Nanobody designs against a KTSC domain-containing protein from Methanoculleus

Target sequence: MQSRVVASGAITSAEYDQHSGSLDILFGNGETFRYYGVPPDVYRGLMASTSPMAYFEVAIEGRYSFTRTTR

Starting nanobody, numbered sequentially along the chain: QVQLVESGGGLVQAGGSLKVSCAASGRPVSTLTIAWFRQAPGKEREFVSGITRSGTTGYADSVKGRFTISRDNTKNTVSLQMDSLKPEDTAVYYCAAKEKRPGYYGGFNKFAYWGQGTQVTVSS

In silico complex, binder last:
Amino acid sequence: MQSRVVASGAITSAEYDQHSGSLDILFGNGETFRYYGVPPDVYRGLMASTSPMAYFEVAIEGRYSFTRTTR
Amino acid sequence: QVQLVESGGGLVQAGGSLKVSCAASGRPVSTLTIAWFRQAPGKEREFVSGITRSGTTGYADSVKGRFTISRDNTKNTVSLQMDSLKPEDTAVYYCAAKEKRPGYYGGFNKFAYWGQGTQVTVSS
Repeated sequence: MQSRVVASGAITSAEYDQHSGSLDILFGNGETFRYYGVPPDVYRGLMASTSPMAYFEVAIEGRYSFTRTTR
Repeated sequence: QVQLVESGGGLVQAGGSLKVSCAASGRPVSTLTIAWFRQAPGKEREFVSGITRSGTTGYADSVKGRFTISRDNTKNTVSLQMDSLKPEDTAVYYCAAKEKRPGYYGGFNKFAYWGQGTQVTVSS
């Protein structure tokens, strides 16, 4: 289906489900993406980062399957 | 179109230090998002550290404070200084590169270029 989303820059929030390994990231443009199979170490790295968007780019983006969720 | 070659792996005692380097050819490292990954036997490949085109860095929680990623645009290399090494850091270390396209999330900005890896072994 649609495979492109326009970036808005910043990460507004992130929520992690330890049971499923699901990581929900809310971006500044209001889009929420759910990433699957994310190891806890990767999530903790995001939370510890002083540059969350840079962390997303190097550690999460393009590495995990995802769905675009409604907001 | 981008080739990556890792070097600098070896055997080191716990608590020691080692520097691994990733030499890129085909493109300037300043135009690439580059990251280090590692894979221990029987485990999935995991993110270690990365550097964006603008030079902003990121670290996996397990290595933050012990590892430092750096980029040398003149030598066209990205290096990972690994201090306070632990046996758990034992793995094959890979550098990987992608072209970053703004506005894309998930699968479009995959790490498409991979080196062959360099073995790092930390003995206790």

All structures and binding changes here are computed predictions, not laboratory observations.

1. Taken on its own, K98R is predicted to disfavor binding strongly. In the template (the best design so far), CDR3 residue K98 forms a salt bridge with target E61 and hydrogen bonds to the backbone of target E57 and E61. Arginine keeps the charge, yet the complex no longer models reliably. Its broad, flat tip may not fit a site that suits lysine's compact amine.

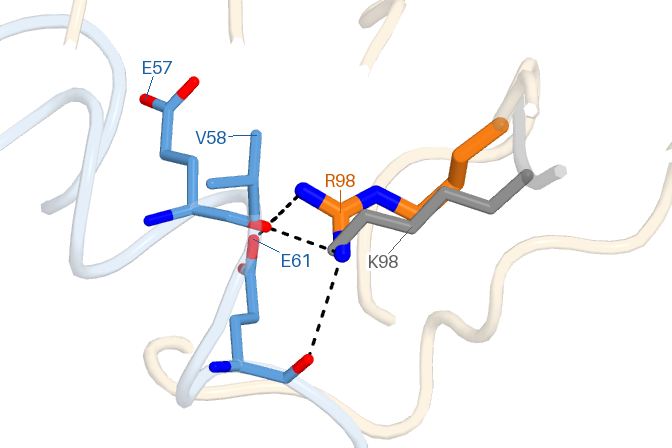
K98R beside target E57, V58 and E61, with the old side chain gray, the new one orange and the target's residues blue. In every panel, a dashed line is a polar contact in that particular model; the text goes by what most predictions agree on, which may be fewer bonds.

2. Swapped into the template, G50R and G106A sharply impair predicted binding. G50 in CDR2 only grazes target V58, while G106 in CDR3 makes a backbone-to-backbone hydrogen bond with target G62. The variant has no dependable binding pose. Either glycine could be in a spot too tight for a side chain.

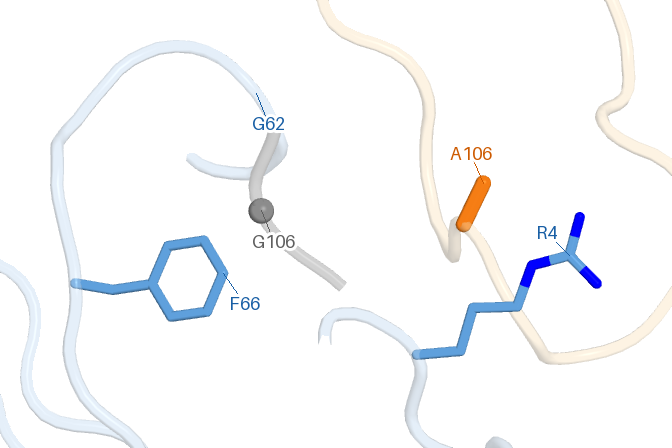
G106A near target R4, G62 and F66, with the variant laid onto the earlier pose.

3. The predicted affinity of the Y59F and K98H variant comes out far behind the template. Y59 in CDR2 lightly brushes target G45 and Y55, whereas K98 holds target E61. Histidine is shorter than lysine and mostly uncharged, so it would struggle to keep that salt bridge. This may be why no convincing complex emerges, though Y59F could contribute.

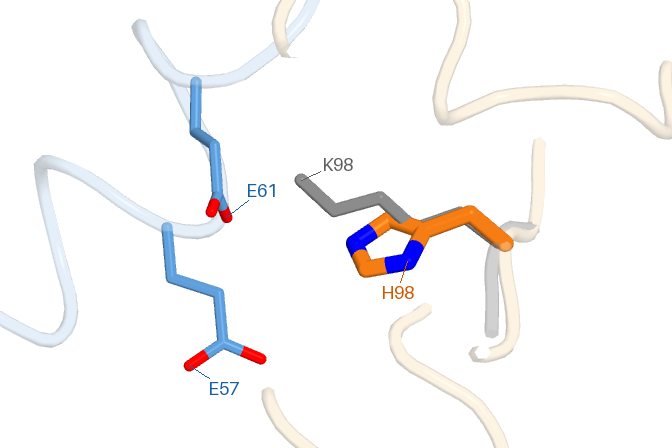
K98H near target E57 and E61, with the variant laid onto the earlier pose.

4. The computed effect of R101K on binding is about neutral. Neither arginine nor lysine at this CDR3 position keeps a steady contact with the target, which probably explains why the exchange matters so little. The template stays.

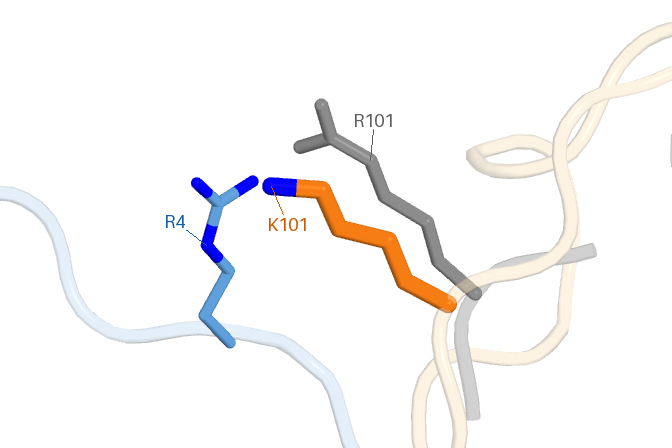
R101K, shown with target R4.

5. Binding is modelled for L32F with T52I, and the pair helps. Position 32 in CDR1 has no lasting target contact before or after. In CDR2, I52 rests against target A54 and E57 as threonine did, while binder T33 shifts its packing from target E57 to V58. A more hydrophobic residue plausibly suits this stretch of helix, but F32 might also help shape its loop. Both edits enter the template.

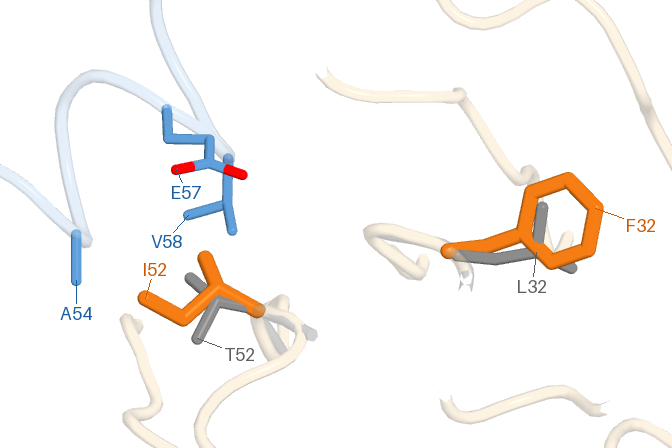
T52I and L32F, shown with target A54, E57 and V58.

6. Taken together, A35F and G58V are predicted to disfavor binding heavily. A35 in CDR1 just reaches target V58, and G58 in CDR2 skims target Y55 and V58. With both enlarged, the nanobody finds no reliable pose. Crowding against the helix is a reasonable guess, but this design cannot say which edit is responsible.

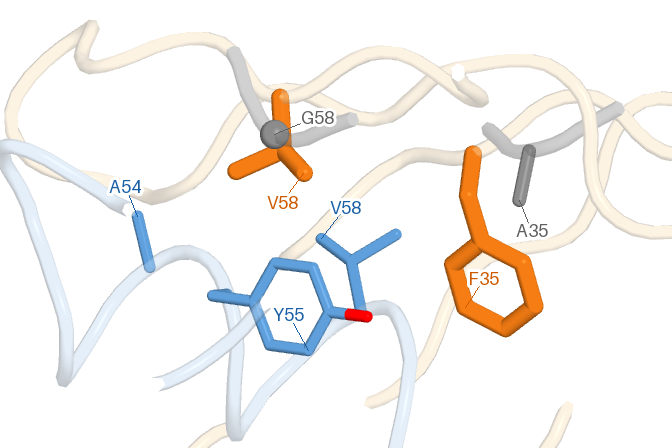
G58V and A35F near target A54, Y55 and V58.

7. Introduced into the template, G50F and Y105R greatly impair computed binding. G50 lies at the edge of target V58. Y105 in CDR3 nestles among target F27, F33, M53 and F56, and its backbone hydrogen bonds to target Y35. The pair adds a ring where there was no side chain and brings a charge to a hydrophobic patch. Either might account for the lack of a credible complex.

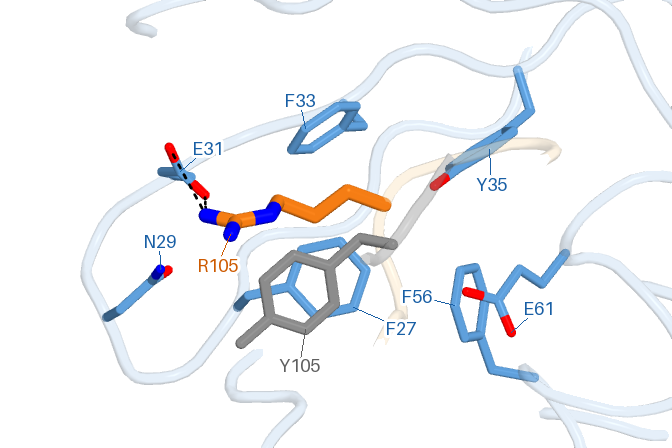
Y105R near target F27, F33, Y35 and F56.

8. The I52K and G58M variant comes out far behind the template in predicted affinity, with no trustworthy pose. I52 had been lying against target A54 and E57, and binder G58 beside target Y55 and V58. Lysine could in principle pair with target E57, but two long side chains may be more than this close approach to the helix allows.

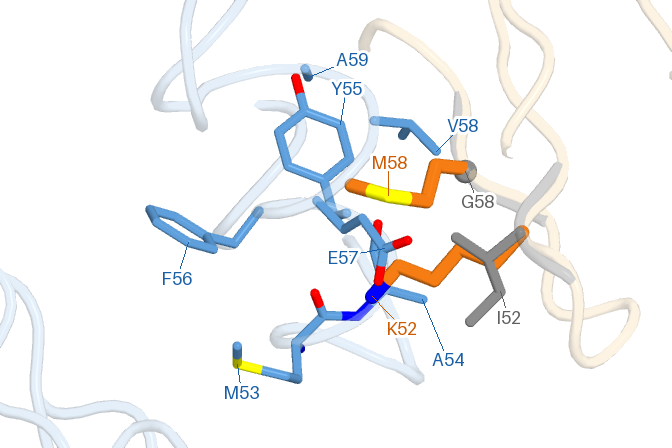
I52K and G58M along target residues M53 to A59, with the variant laid onto the earlier pose.

9. The predicted effect of Y59W with N109Q is a reduction in binding. W59 still only brushes target Y55. In CDR3, N109 hydrogen bonds to target E61, while the longer glutamine touches it without that bond. The framework suffers too: binder D61 loses its salt bridge and packing with target R44, and binder K64 its hydrogen bond to the backbone of target A48. These polar losses could explain the drop, though they cannot be divided between the edits.

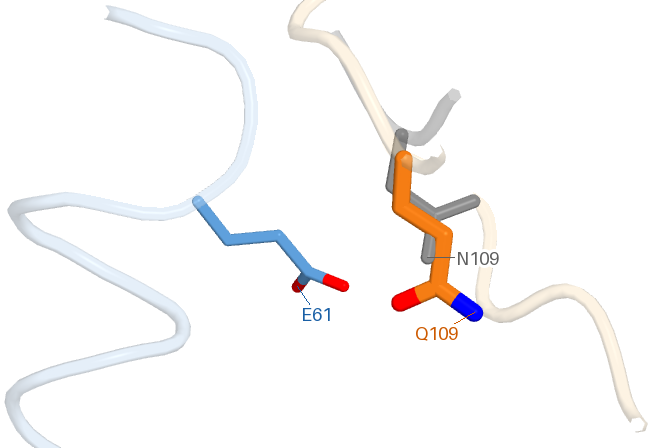
N109Q beside target E61.

10. Binding is computed for G58V alone, and the edit helps. Where glycine hardly reached the helix, valine sits against target A54, Y55 and V58, apparently filling a hydrophobic gap. Binder K100 loses some packing with target E61, but the design still becomes the template. This also points to A35F, alone or in combination, as the trouble in design 6.

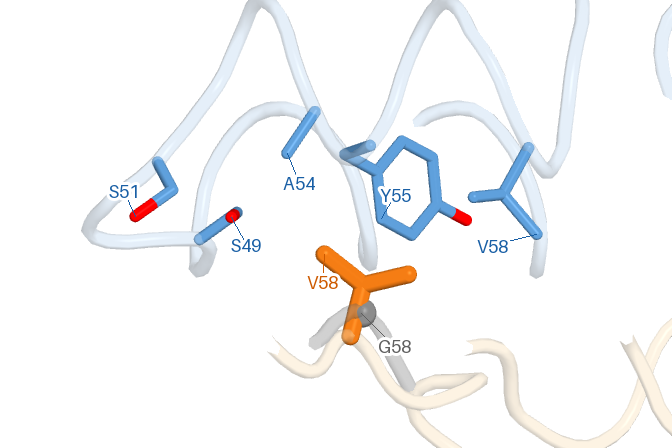
G58V beside target A54, Y55 and V58.

11. As a pair, N109D and F111I appear to disfavor predicted binding strongly. N109 loses its hold on target E61, as might be expected when an acid is placed next to another acid. Also in CDR3, F111 leaned on target V58, but isoleucine makes no steady contact. Binder Y105 picks up target N29, which evidently does not compensate.

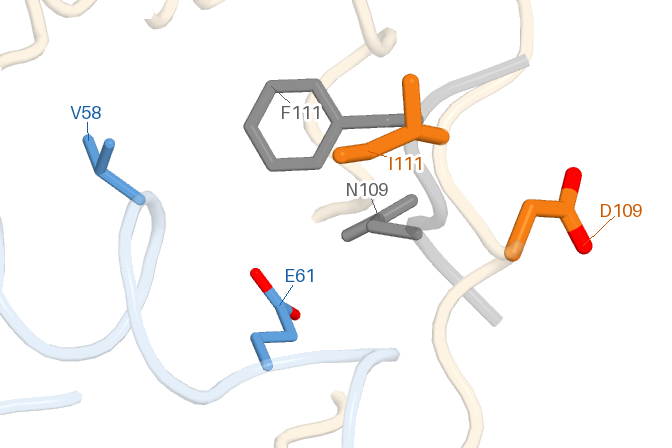
N109D and F111I, shown with target V58 and E61.

12. Swapped into the template, T33V leaves predicted binding essentially unaltered. Threonine in this CDR1 position hydrogen bonds to target E57. Valine has a similar shape without the hydroxyl, and it contacts target V58 instead. The hydrophobic contact may offset the lost bond. The template keeps T33.

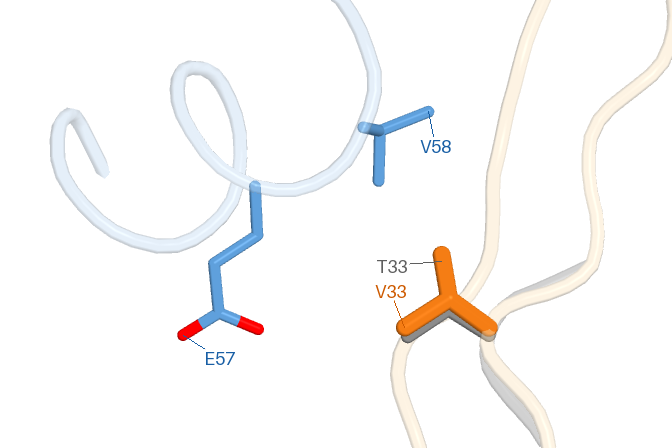
T33V beside target E57 and V58.

13. The computed affinity of the K98P and Y104D variant falls far behind the template, and its pose is unreliable. Proline cannot supply K98's salt bridge to target E61 or its hydrogen bonds to the target backbone. Y104 in CDR3 only skims that same glutamate, so aspartate there could add repulsion. Both edits plausibly work against this acidic site.

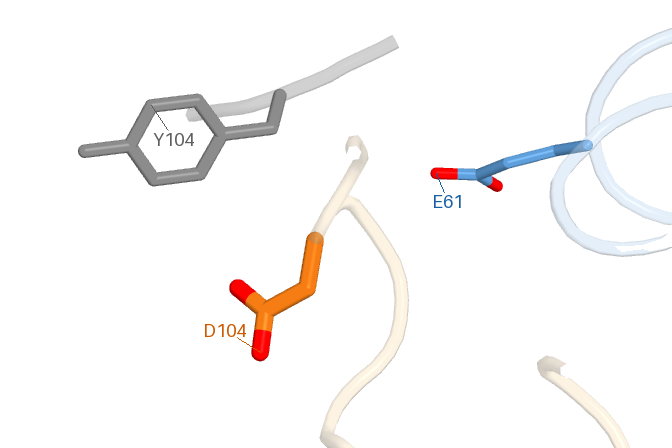
Y104D near target E61, with the variant laid onto the earlier pose.

14. The effect of the binder edit V58A on predicted binding is roughly neutral. Alanine keeps the contact with target Y55 but gives up those with target A54 and V58. Since it performs about as well as valine, a small hydrophobic side chain may be all this position needs. The template keeps valine.

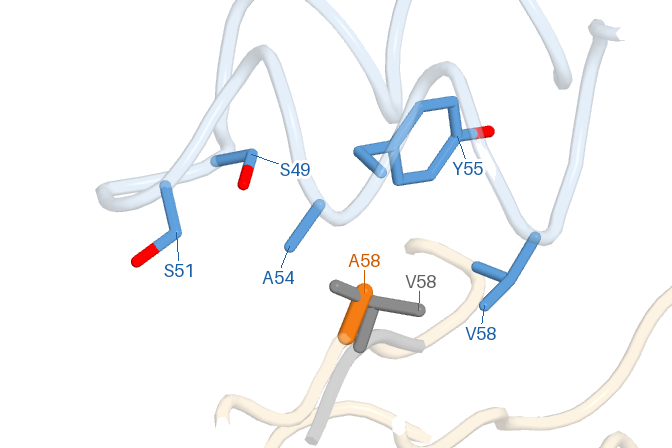
The binder's V58A beside target A54, Y55 and V58.

15. Binding is modelled for I52R with F111P, and the pair hurts badly. In the template, I52 contacts target A54 and F111 contacts target V58. The variant replaces one with a long, charged side chain and the other with a backbone-constraining proline. No reliable complex results, perhaps because both hydrophobic contacts with the helix are disturbed.

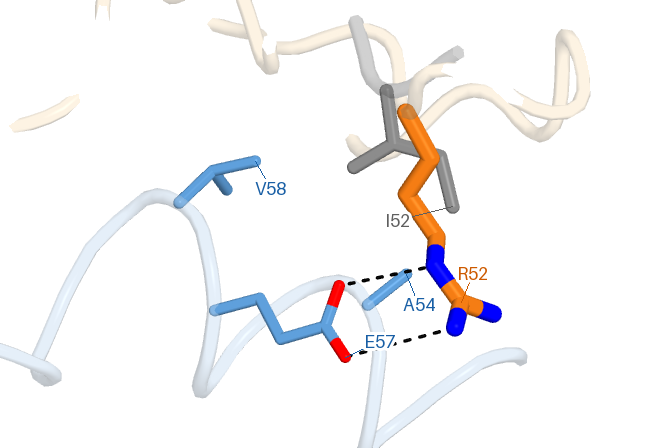
I52R near target A54, E57 and V58.

16. Taken on its own, Y105R appears to be about neutral for predicted binding. Tyrosine's contacts with target F27, F33, M53 and F56 disappear, along with the backbone hydrogen bond to target Y35, and arginine forms nothing steady in return. The contacts do not explain why this costs so little. It suggests G50F was the larger problem in design 7, although the template has changed since. Y105 stays.

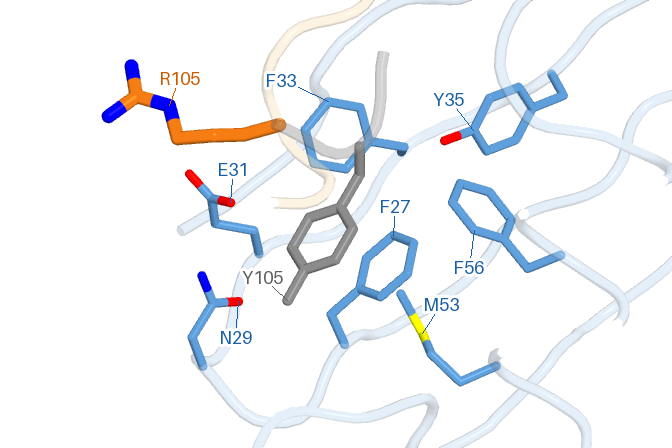
Y105R near target F27, F33, Y35, M53 and F56.

17. Placed in the template, G106E and F111N severely impair predicted binding. G106 lay lightly against target F33, E61, G62 and F66, whereas glutamate only grazes G62. N111 loses the contact with target V58. CDR3 seems to shift: binder F108 reaches target V58 and N109 engages target R63, but K98 loses its hydrogen bond to the backbone of target E61, and Y105 leaves target F27 and M53. Either the new acid or the missing ring could drive this.

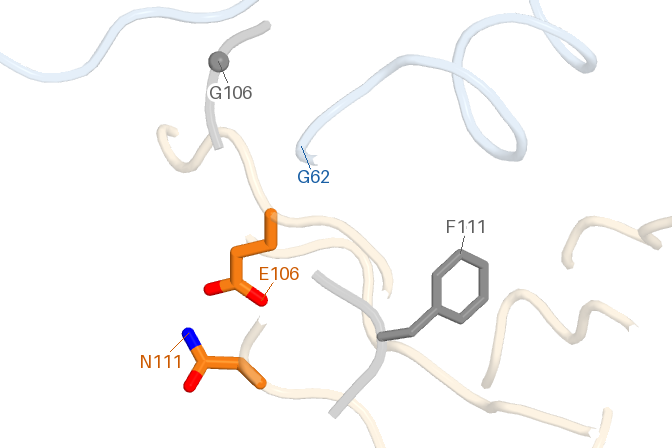
G106E and F111N with target G62, the old binder laid onto the new pose.

18. The predicted affinity of the Y104L and G107A variant comes out about even with the template. Y104's faint contact with target E61 goes away. Position 107, also in CDR3, grazes target G62 and F66 as glycine and only F66 as alanine. Both positions seem peripheral enough to accept these uncharged replacements, and neither edit is kept.

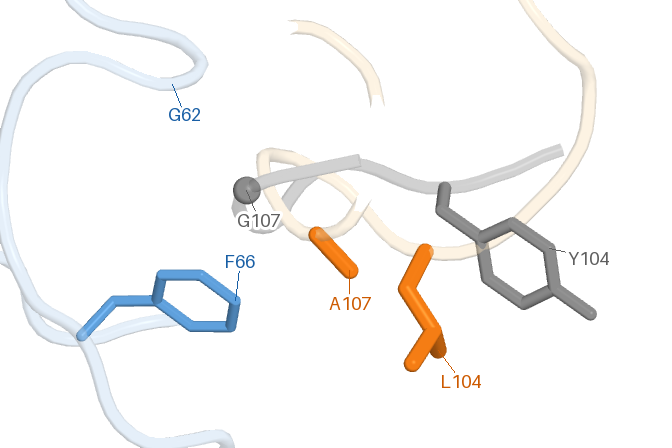
Y104L and G107A, shown with target G62 and F66.

19. The computed effect of K110R with F111Y is an improvement in binding. R110 in CDR3 rests on target G62 just as lysine did. F111 simply leaned on target V58, whereas Y111 hydrogen bonds to that residue's backbone and lies against target R63. The added hydroxyl is a plausible source of the gain, but neither edit is tested alone. Both are kept.

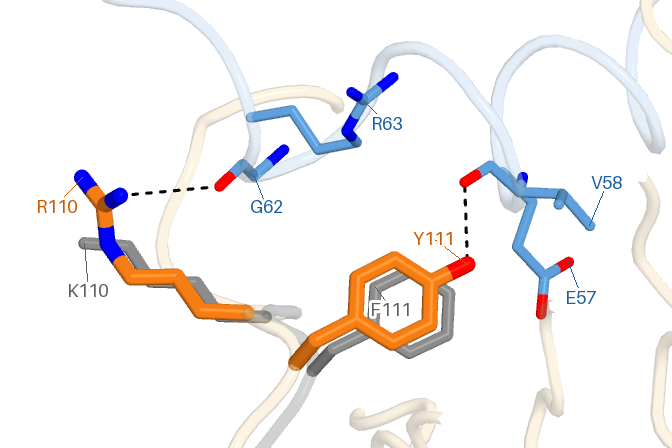
F111Y and K110R beside target E57, V58, G62 and R63.

Design 19 is the best overall, carrying L32F, T52I, G58V, K110R and F111Y. It is predicted to bind far better than the starting nanobody, with a confidently modelled interface.

Final sequence: QVQLVESGGGLVQAGGSLKVSCAASGRPVSTFTIAWFRQAPGKEREFVSGIIRSGTTVYADSVKGRFTISRDNTKNTVSLQMDSLKPEDTAVYYCAAKEKRPGYYGGFNRYAYWGQGTQVTVSS

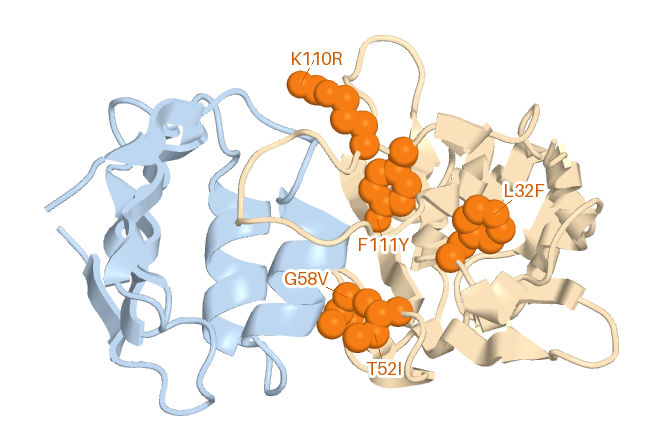
The final complex, with the target pale blue, the binder pale orange and the side chains that differ from the start as orange spheres.

The predictions favor a binder that fits closely against the target helix around A54, Y55 and V58. The nanobody covers it with framework F47 and compact hydrophobic residues in CDR2: isoleucine at 52, and valine or alanine at 58. Binder position 33 accepts threonine or valine. Positions 35 and 50 look best kept small, and 52 uncharged, though that evidence comes from paired edits.

At target E61, the predictions favor lysine at binder position 98, where even arginine is strongly disfavored. Binder K100 adds a salt bridge, and asparagine at 109 makes a hydrogen bond that neither glutamine nor aspartate keeps. Position 111 appears to want an aromatic ring, with tyrosine, alongside R110, faring best. The binder's Y105 covers an aromatic patch but proves replaceable by arginine, and positions 101, 104 and 107 tolerate mild changes.

The things to avoid, by these predictions, are replacing K98, crowding the helix with large side chains, and putting acids into CDR3 near target E61. Every design with a new acid at 104, 106 or 109 is computed to bind far worse, although each also carries a second edit.